Designing a nanobody against a bacterial response regulatory domain-containing protein

The target, a bacterial response regulatory domain-containing protein: MRVLIVEDEPLIRLGLATAVEEAGYEVVEAGNATEAIRRLEADPQIRLLLTDVDMPGGMDGIALAHHVRDRWPPVRLIVISGKIGVRPGQLPSGARFVSKPYQEPALLAMVAAMAAPDAEAP

The starting nanobody, numbered sequentially along its chain: QVQLQESGGGLVQPGGSLRLSCAASGSISSIDVMGWYRQVPGKERELVATITRAGVPAFADSARGRFTISRGNAKNTVYLQMNNLKPEDTAVYYCWSFWIDGGPNLTWGQGTQVTVSS

Structure prediction before any mutation:
């Protein structure tokens, strides 16, 4: 199970990658949407995208999430934002949303839930 | 809530060694990763080394084999041992720390100058 983490700040990206790796996942990193797409094109083992909405450049994390939903339907999506005004309706179908600030156990629990095979809802 | 204080920089000849220290204070029990980056004026900052809460180190290619990173026994201090220093290692070295809870959070110290020159 491989997780793609998309975050423009290098030290935050490294720290998130380290935490997810210690939880037992293989991690691939990207600093922007273009690099994220290249990683997805090269690696069919990526099954979860974790992206920060608040990225500079031409494609933000919401746009990236929609692009990935359209092009790689099996890839599960977690979208992170600290911006006021990001609403669940802006996200592609099936994506999960995490607002900053958040707690490590809650983030890792969501990663675990999204990484699991489809389980029956209680 | 976490403050970092670097020390140990200085002037050294090529082939020499330096040991950098980073003392963390404040809410240090929450820290997930500590490490070092460096910056040459006019260039982008470069990761040097990291160490996890569990003590697992990692290194950039430029540092692998020459540098080691460790934690002190009695204090939340991280050390960067730099051996076989080269002129291209000249930079300001910054300690940094990362934690997720209530964040993500990133902080770094004021920096310490390392100069490798004959």

Every structure and binding effect described here is computed, and none has been measured.

What does Leu106Met, in the binder's CDR3 loop, do to the interaction with the target? It is predicted to tighten it. Like leucine, methionine rests against the target's helical Leu11 and Ile12, while the binder's Pro104 loses touch with target Lys100. The more flexible side chain may fit this nonpolar patch better. The variant becomes the reference, on which the next change is made.

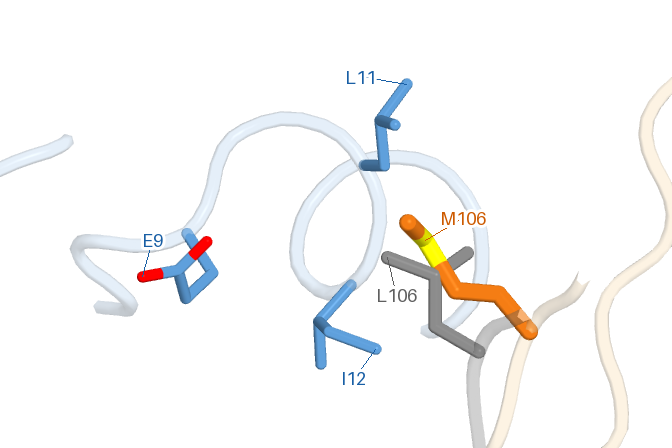
Leu106Met beside target Glu9, Leu11 and Ile12, with the old side chain gray, the new one orange and target residues blue. In every panel, a dashed line is a polar contact in that particular model; the text follows the consensus of the predictions, so the two can differ.

Is there any binding penalty from Thr52Asn in CDR2? Yes, a penalty is predicted. Threonine both touches and hydrogen-bonds to target Glu22, whereas asparagine only touches it. The missing bond may explain the cost here, and threonine stays.

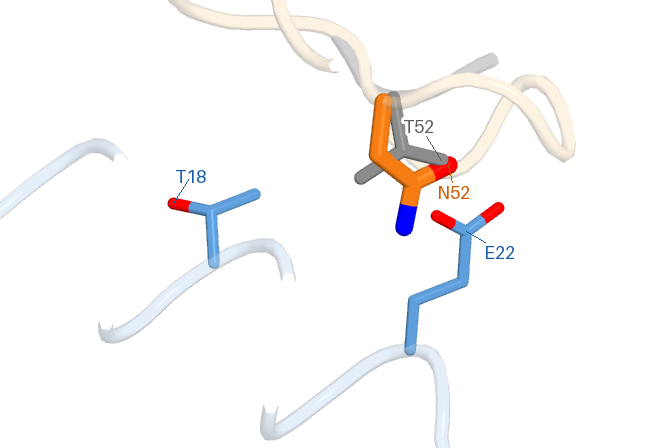
Thr52Asn beside target Thr18 and Glu22.

Relative to the reference, is a variant with Thr50Ile in CDR2 and Phe98Leu and Ile100Arg in CDR3 a tighter or a looser binder? Much looser, by prediction, with no reliable placement on the target. Thr50 only grazes target Leu14, but Phe98 covers target Ile12, Gly15 and Leu16, and Ile100 meets target Leu16, Tyr102 and Glu104. Two largely nonpolar contacts are altered at once, so no single change can be blamed from this trial.

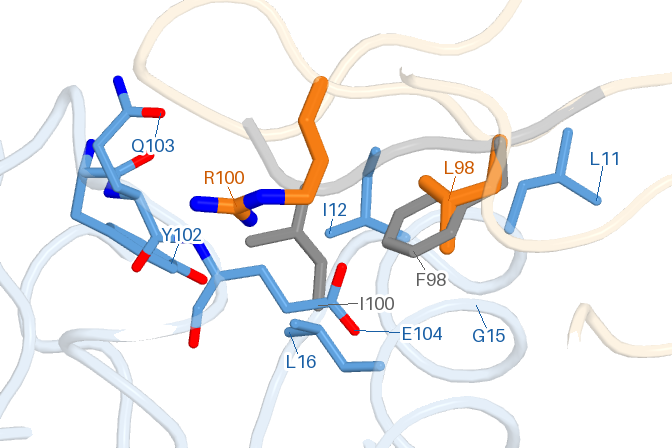
Ile100Arg and Phe98Leu overlaid on the earlier pose, near target Ile12, Gly15, Leu16, Tyr102 and Glu104.

How does Pro104Ile in CDR3 affect the interaction? It is expected to loosen it greatly, leaving the complex uncertain. Proline sits against target Ile12 and Tyr102. Isoleucine is nonpolar too, so what is missed may be proline's ring, which restrains the backbone and could hold the loop in shape.

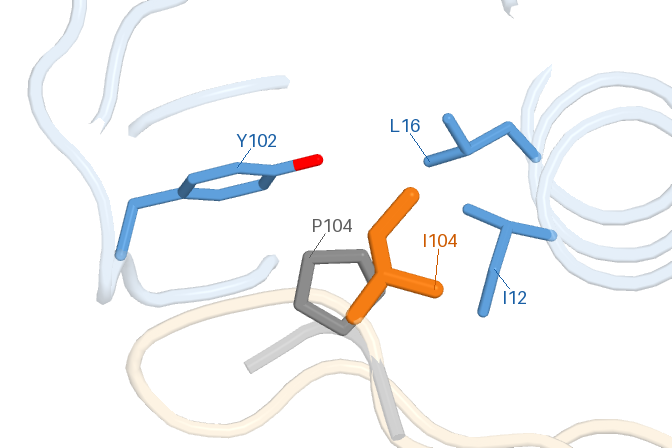
Pro104Ile overlaid on the earlier pose, near target Ile12, Leu16 and Tyr102.

Does Ile100Arg alone carry a binding penalty? Yes, a large predicted one, with no dependable binding arrangement. Arginine might seem a good partner for target Glu104, but isoleucine also lies against target Leu16 and Tyr102, where a long, charged side chain probably fits poorly. This change is thus harmful even without its two earlier companions.

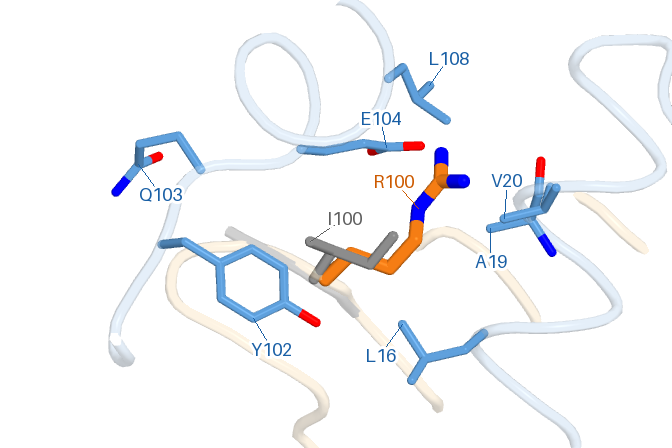
Ile100Arg overlaid on the earlier pose, near target Leu16, Tyr102 and Glu104.

Is the Thr50Asn variant tighter or looser than the reference? It is modelled as far looser, and its position on the target is unresolved. Threonine's faint contact with target Leu14 does not explain so large an effect.

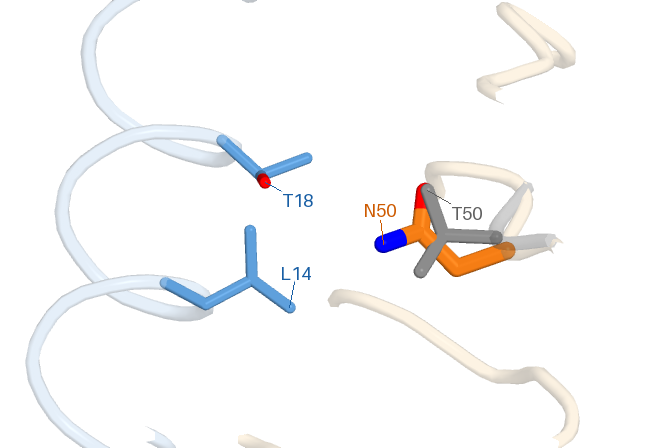
Thr50Asn overlaid on the earlier pose, near target Leu14 and Thr18.

What happens to the interaction with Asp101Asn in CDR3? The prediction is a sharp loosening, without a trustworthy complex. Aspartate touches target Gln103 and hydrogen-bonds to the backbone of target Glu104, despite lying near that residue's negative side chain. Asparagine removes the like charge, but it is a weaker hydrogen-bond acceptor, which may matter more.

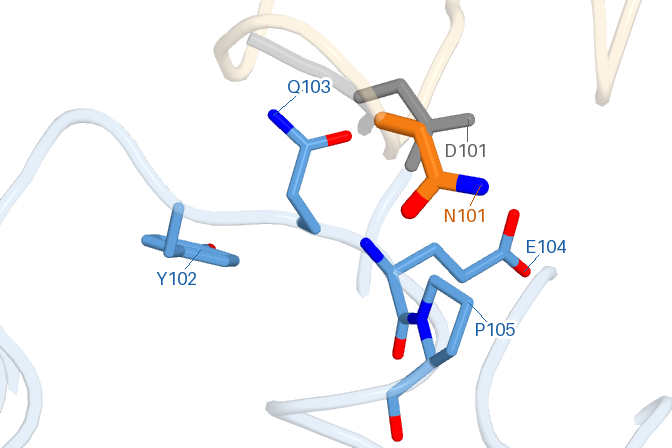
Asp101Asn overlaid on the earlier pose, near target Gln103, Glu104 and Pro105.

Any binding penalty from Ala54Leu in CDR2? None; it brings a large predicted bonus. Alanine's backbone hydrogen bond to target Glu22 gives way to leucine lying against that residue. Glutamate has a nonpolar stretch before its charged tip, and covering it may be what pays. Leu54 joins Met106 in the reference.

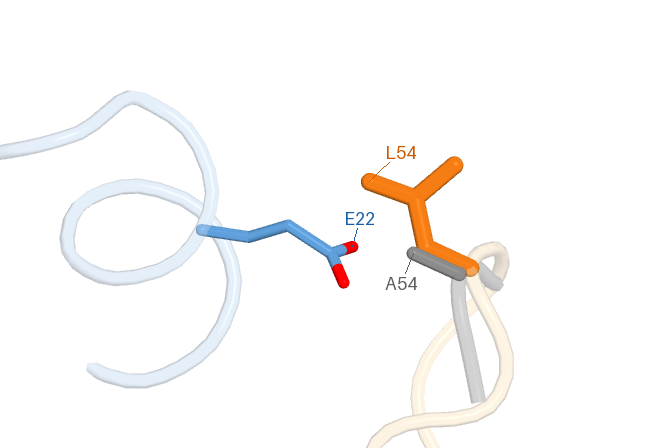
Ala54Leu beside target Glu22.

Do Arg53Gly in CDR2 and Phe98Ala and Asp101Phe in CDR3 together make a tighter or a looser binder? A much looser one is predicted, with no settled pose. The changes remove arginine's salt bridge to target Glu104, aspartate's bond to that residue's backbone, and the ring covering target Ile12, Gly15 and Leu16. Any of these could matter, and the trial cannot separate them.

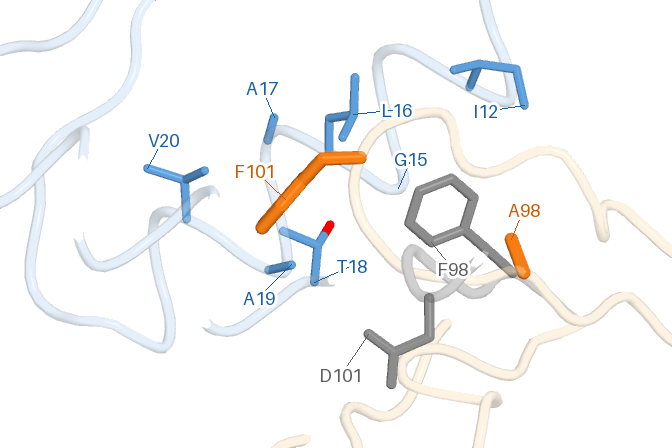
Asp101Phe and Phe98Ala overlaid on the earlier pose, near target Ile12, Gly15, Leu16 and Ala19.

What do Asp32Tyr in CDR1 and Thr52Phe and Val56Gly in CDR2 do to the interaction? They loosen it severely in the computation, which cannot place the binder with confidence. Asp32 lies near the like charge of target Glu104, Thr52 hydrogen-bonds to target Glu22, and Val56 just brushes Glu22. Two added aromatic rings may crowd the interface, though no individual cause is established.

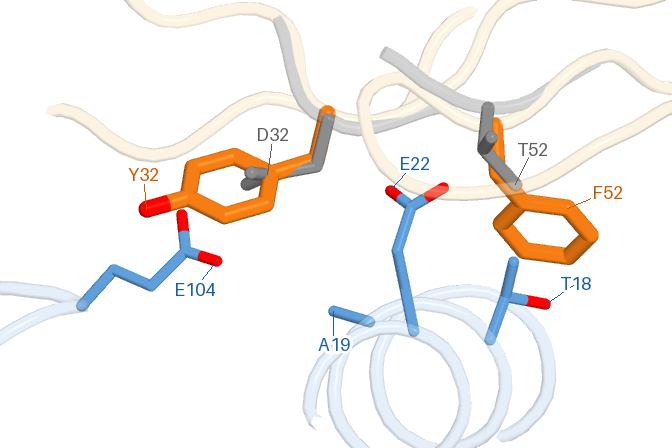
Thr52Phe and Asp32Tyr overlaid on the earlier pose, near target Thr18, Ala19, Glu22 and Glu104.

With Leu54 now present, is there a penalty from Pro104Ile? Yes, again a heavy predicted one, with no credible pose. The improvement in CDR2 apparently cannot make up for losing the proline against target Ile12 and Tyr102.

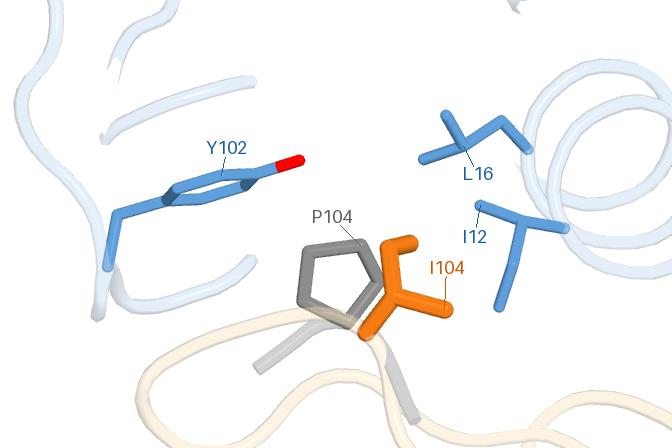
Pro104Ile overlaid on the earlier pose, near target Ile12, Leu16 and Tyr102.

Is a variant with Asp32Ser, Thr50Val and, in CDR3, Gly102Ser tighter or looser than the reference? Far looser, as modelled. Ser32 skims target Ala19 and Glu104, Val50 still grazes target Leu14, and Ser102 keeps the backbone hydrogen bond with target Tyr102. Nearby, the binder's Ile100 gains contact with target Gln103, and its Asp101 switches its hydrogen bond from the target's Glu104 backbone to Gln103. That rearrangement may be costly, but it cannot be traced to one change.

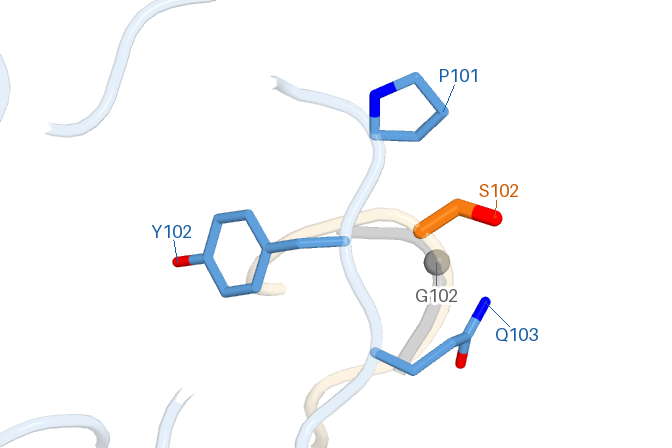
Gly102Ser beside target Pro101, Tyr102 and Gln103.

What does Thr52Asn do to the interaction now that Leu54 is its neighbor? It is predicted to loosen it greatly, more than before, and the pose becomes unreliable. Threonine's hydrogen bond to target Glu22 is again at stake, though the contacts do not explain the larger cost.

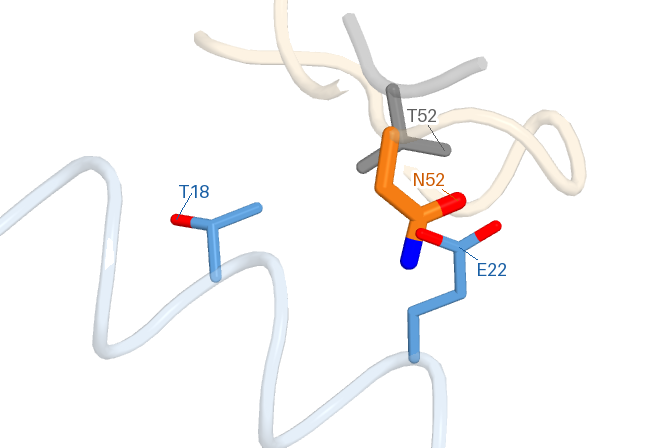
Thr52Asn beside target Thr18 and Glu22.

Is any binding penalty attached to Gly102Leu? Yes, a large one is computed, and the binder finds no convincing position. Glycine pairs backbone to backbone with target Tyr102. It can adopt backbone angles that other residues resist, so leucine may distort the loop or simply lack room.

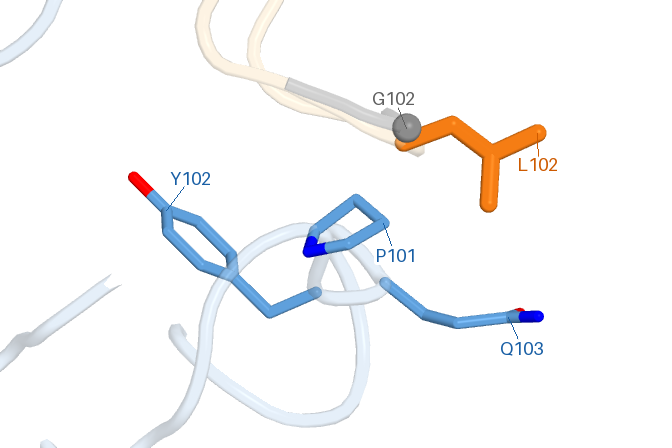
Gly102Leu beside target Pro101, Tyr102 and Gln103.

Compared with the reference, does the Asp101His variant bind more tightly or more loosely? Much more loosely, according to the prediction. Histidine keeps the bond to the backbone of target Glu104, leans on that residue and removes the like charge, but gives up target Gln103. The binder's Arg53 loses its salt bridge to Glu104, its Pro104 trades target Ile12 for Leu16, and its Ile100 reaches target Leu107. As with asparagine, a neutral replacement fails to help, suggesting that aspartate also keeps its neighbors properly arranged.

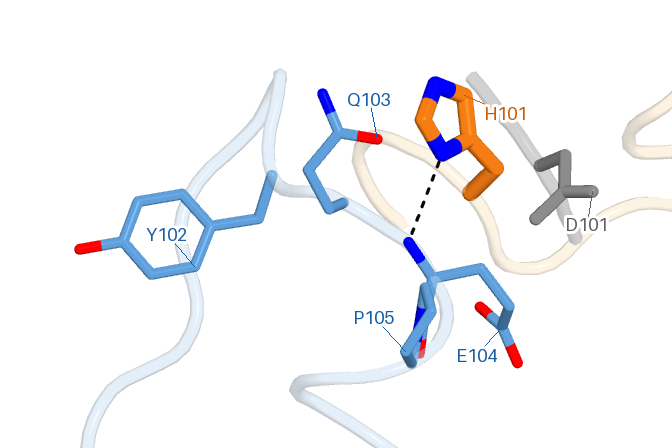
Asp101His beside target Tyr102, Gln103, Glu104 and Pro105.

What effect does Ile100Met have on the interaction? It is expected to loosen it drastically, with no well-defined complex. Methionine is uncharged, so charge alone cannot account for the sensitivity of this position. Both it and arginine are longer and lack isoleucine's branch near the backbone, which suggests that the site among target Leu16, Tyr102 and Glu104 selects for shape.

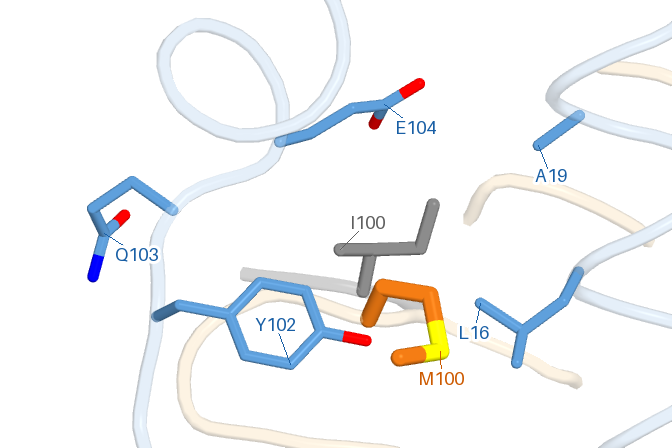
Ile100Met overlaid on the earlier pose, near target Leu16, Tyr102 and Glu104.

Any binding penalty from combining Asp32Gly in CDR1 with Thr52Asn and Ala58Asn in CDR2? None; the prediction is a bonus. Gly32 removes a negative charge near target Glu104, and neither it nor Asn58 makes a lasting target contact. Asn52 touches target Glu22 without threonine's hydrogen bond, but the binder's Arg53 now lies against Glu22, adding a backbone hydrogen bond and a salt bridge. Since Thr52Asn alone hurt twice, its companions seem to compensate, though neither is tested alone. All three are kept.

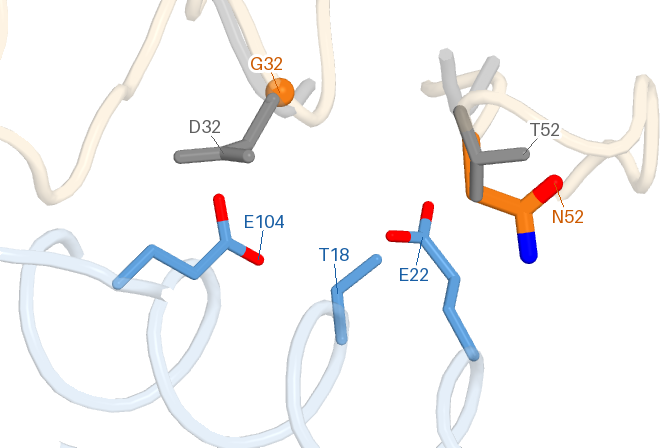
Thr52Asn and Asp32Gly near target Thr18, Glu22 and Glu104.

This variant is the best design overall, carrying Asp32Gly, Thr52Asn, Ala54Leu, Ala58Asn and Leu106Met. Its modelled interface is confident, and it is predicted to bind far better than the starting nanobody.

Its sequence is: QVQLQESGGGLVQPGGSLRLSCAASGSISSIGVMGWYRQVPGKERELVATINRLGVPNFADSARGRFTISRGNAKNTVYLQMNNLKPEDTAVYYCWSFWIDGGPNMTWGQGTQVTVSS

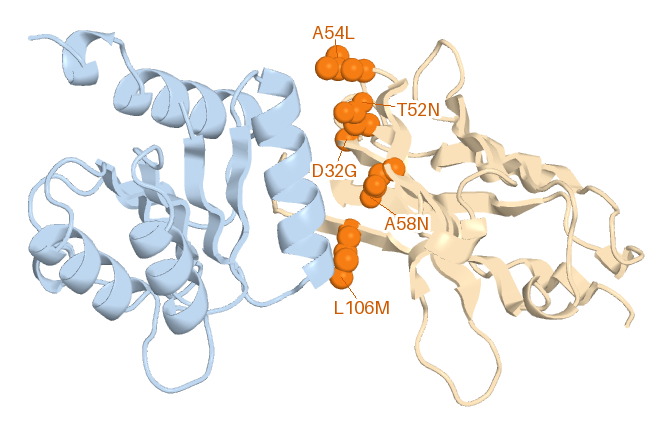
The whole final complex, with the target pale blue, the binder pale orange and side chains that differ from the start as orange spheres.

On the target's helical face, the predictions favor nonpolar and aromatic cover. The binder's Tyr37, Trp96, Met106 and Trp108 gather around target Leu11, its Phe98 spans Ile12, Gly15 and Leu16, and its Val33 meets Thr18. Along the target's loop, they favor a precisely shaped CDR3: branched Ile100, Asp101 bonded to the backbone of target Glu104, Gly102 and Gly103 paired with the backbone of target Tyr102, and rigid Pro104. At the acidic edge, they favor the binder's Leu54 against target Glu22 and its Arg53 bridging Glu22 and Glu104.

The predictions argue against longer side chains at binder position 100, bulk at 102, asparagine at 50, and replacing Pro104 or Asp101, even though that aspartate sits near a like charge. They also disfavor giving up Thr52's hydrogen bond to target Glu22 on its own; that loss is tolerated only in the design where Arg53 takes hold of the same glutamate.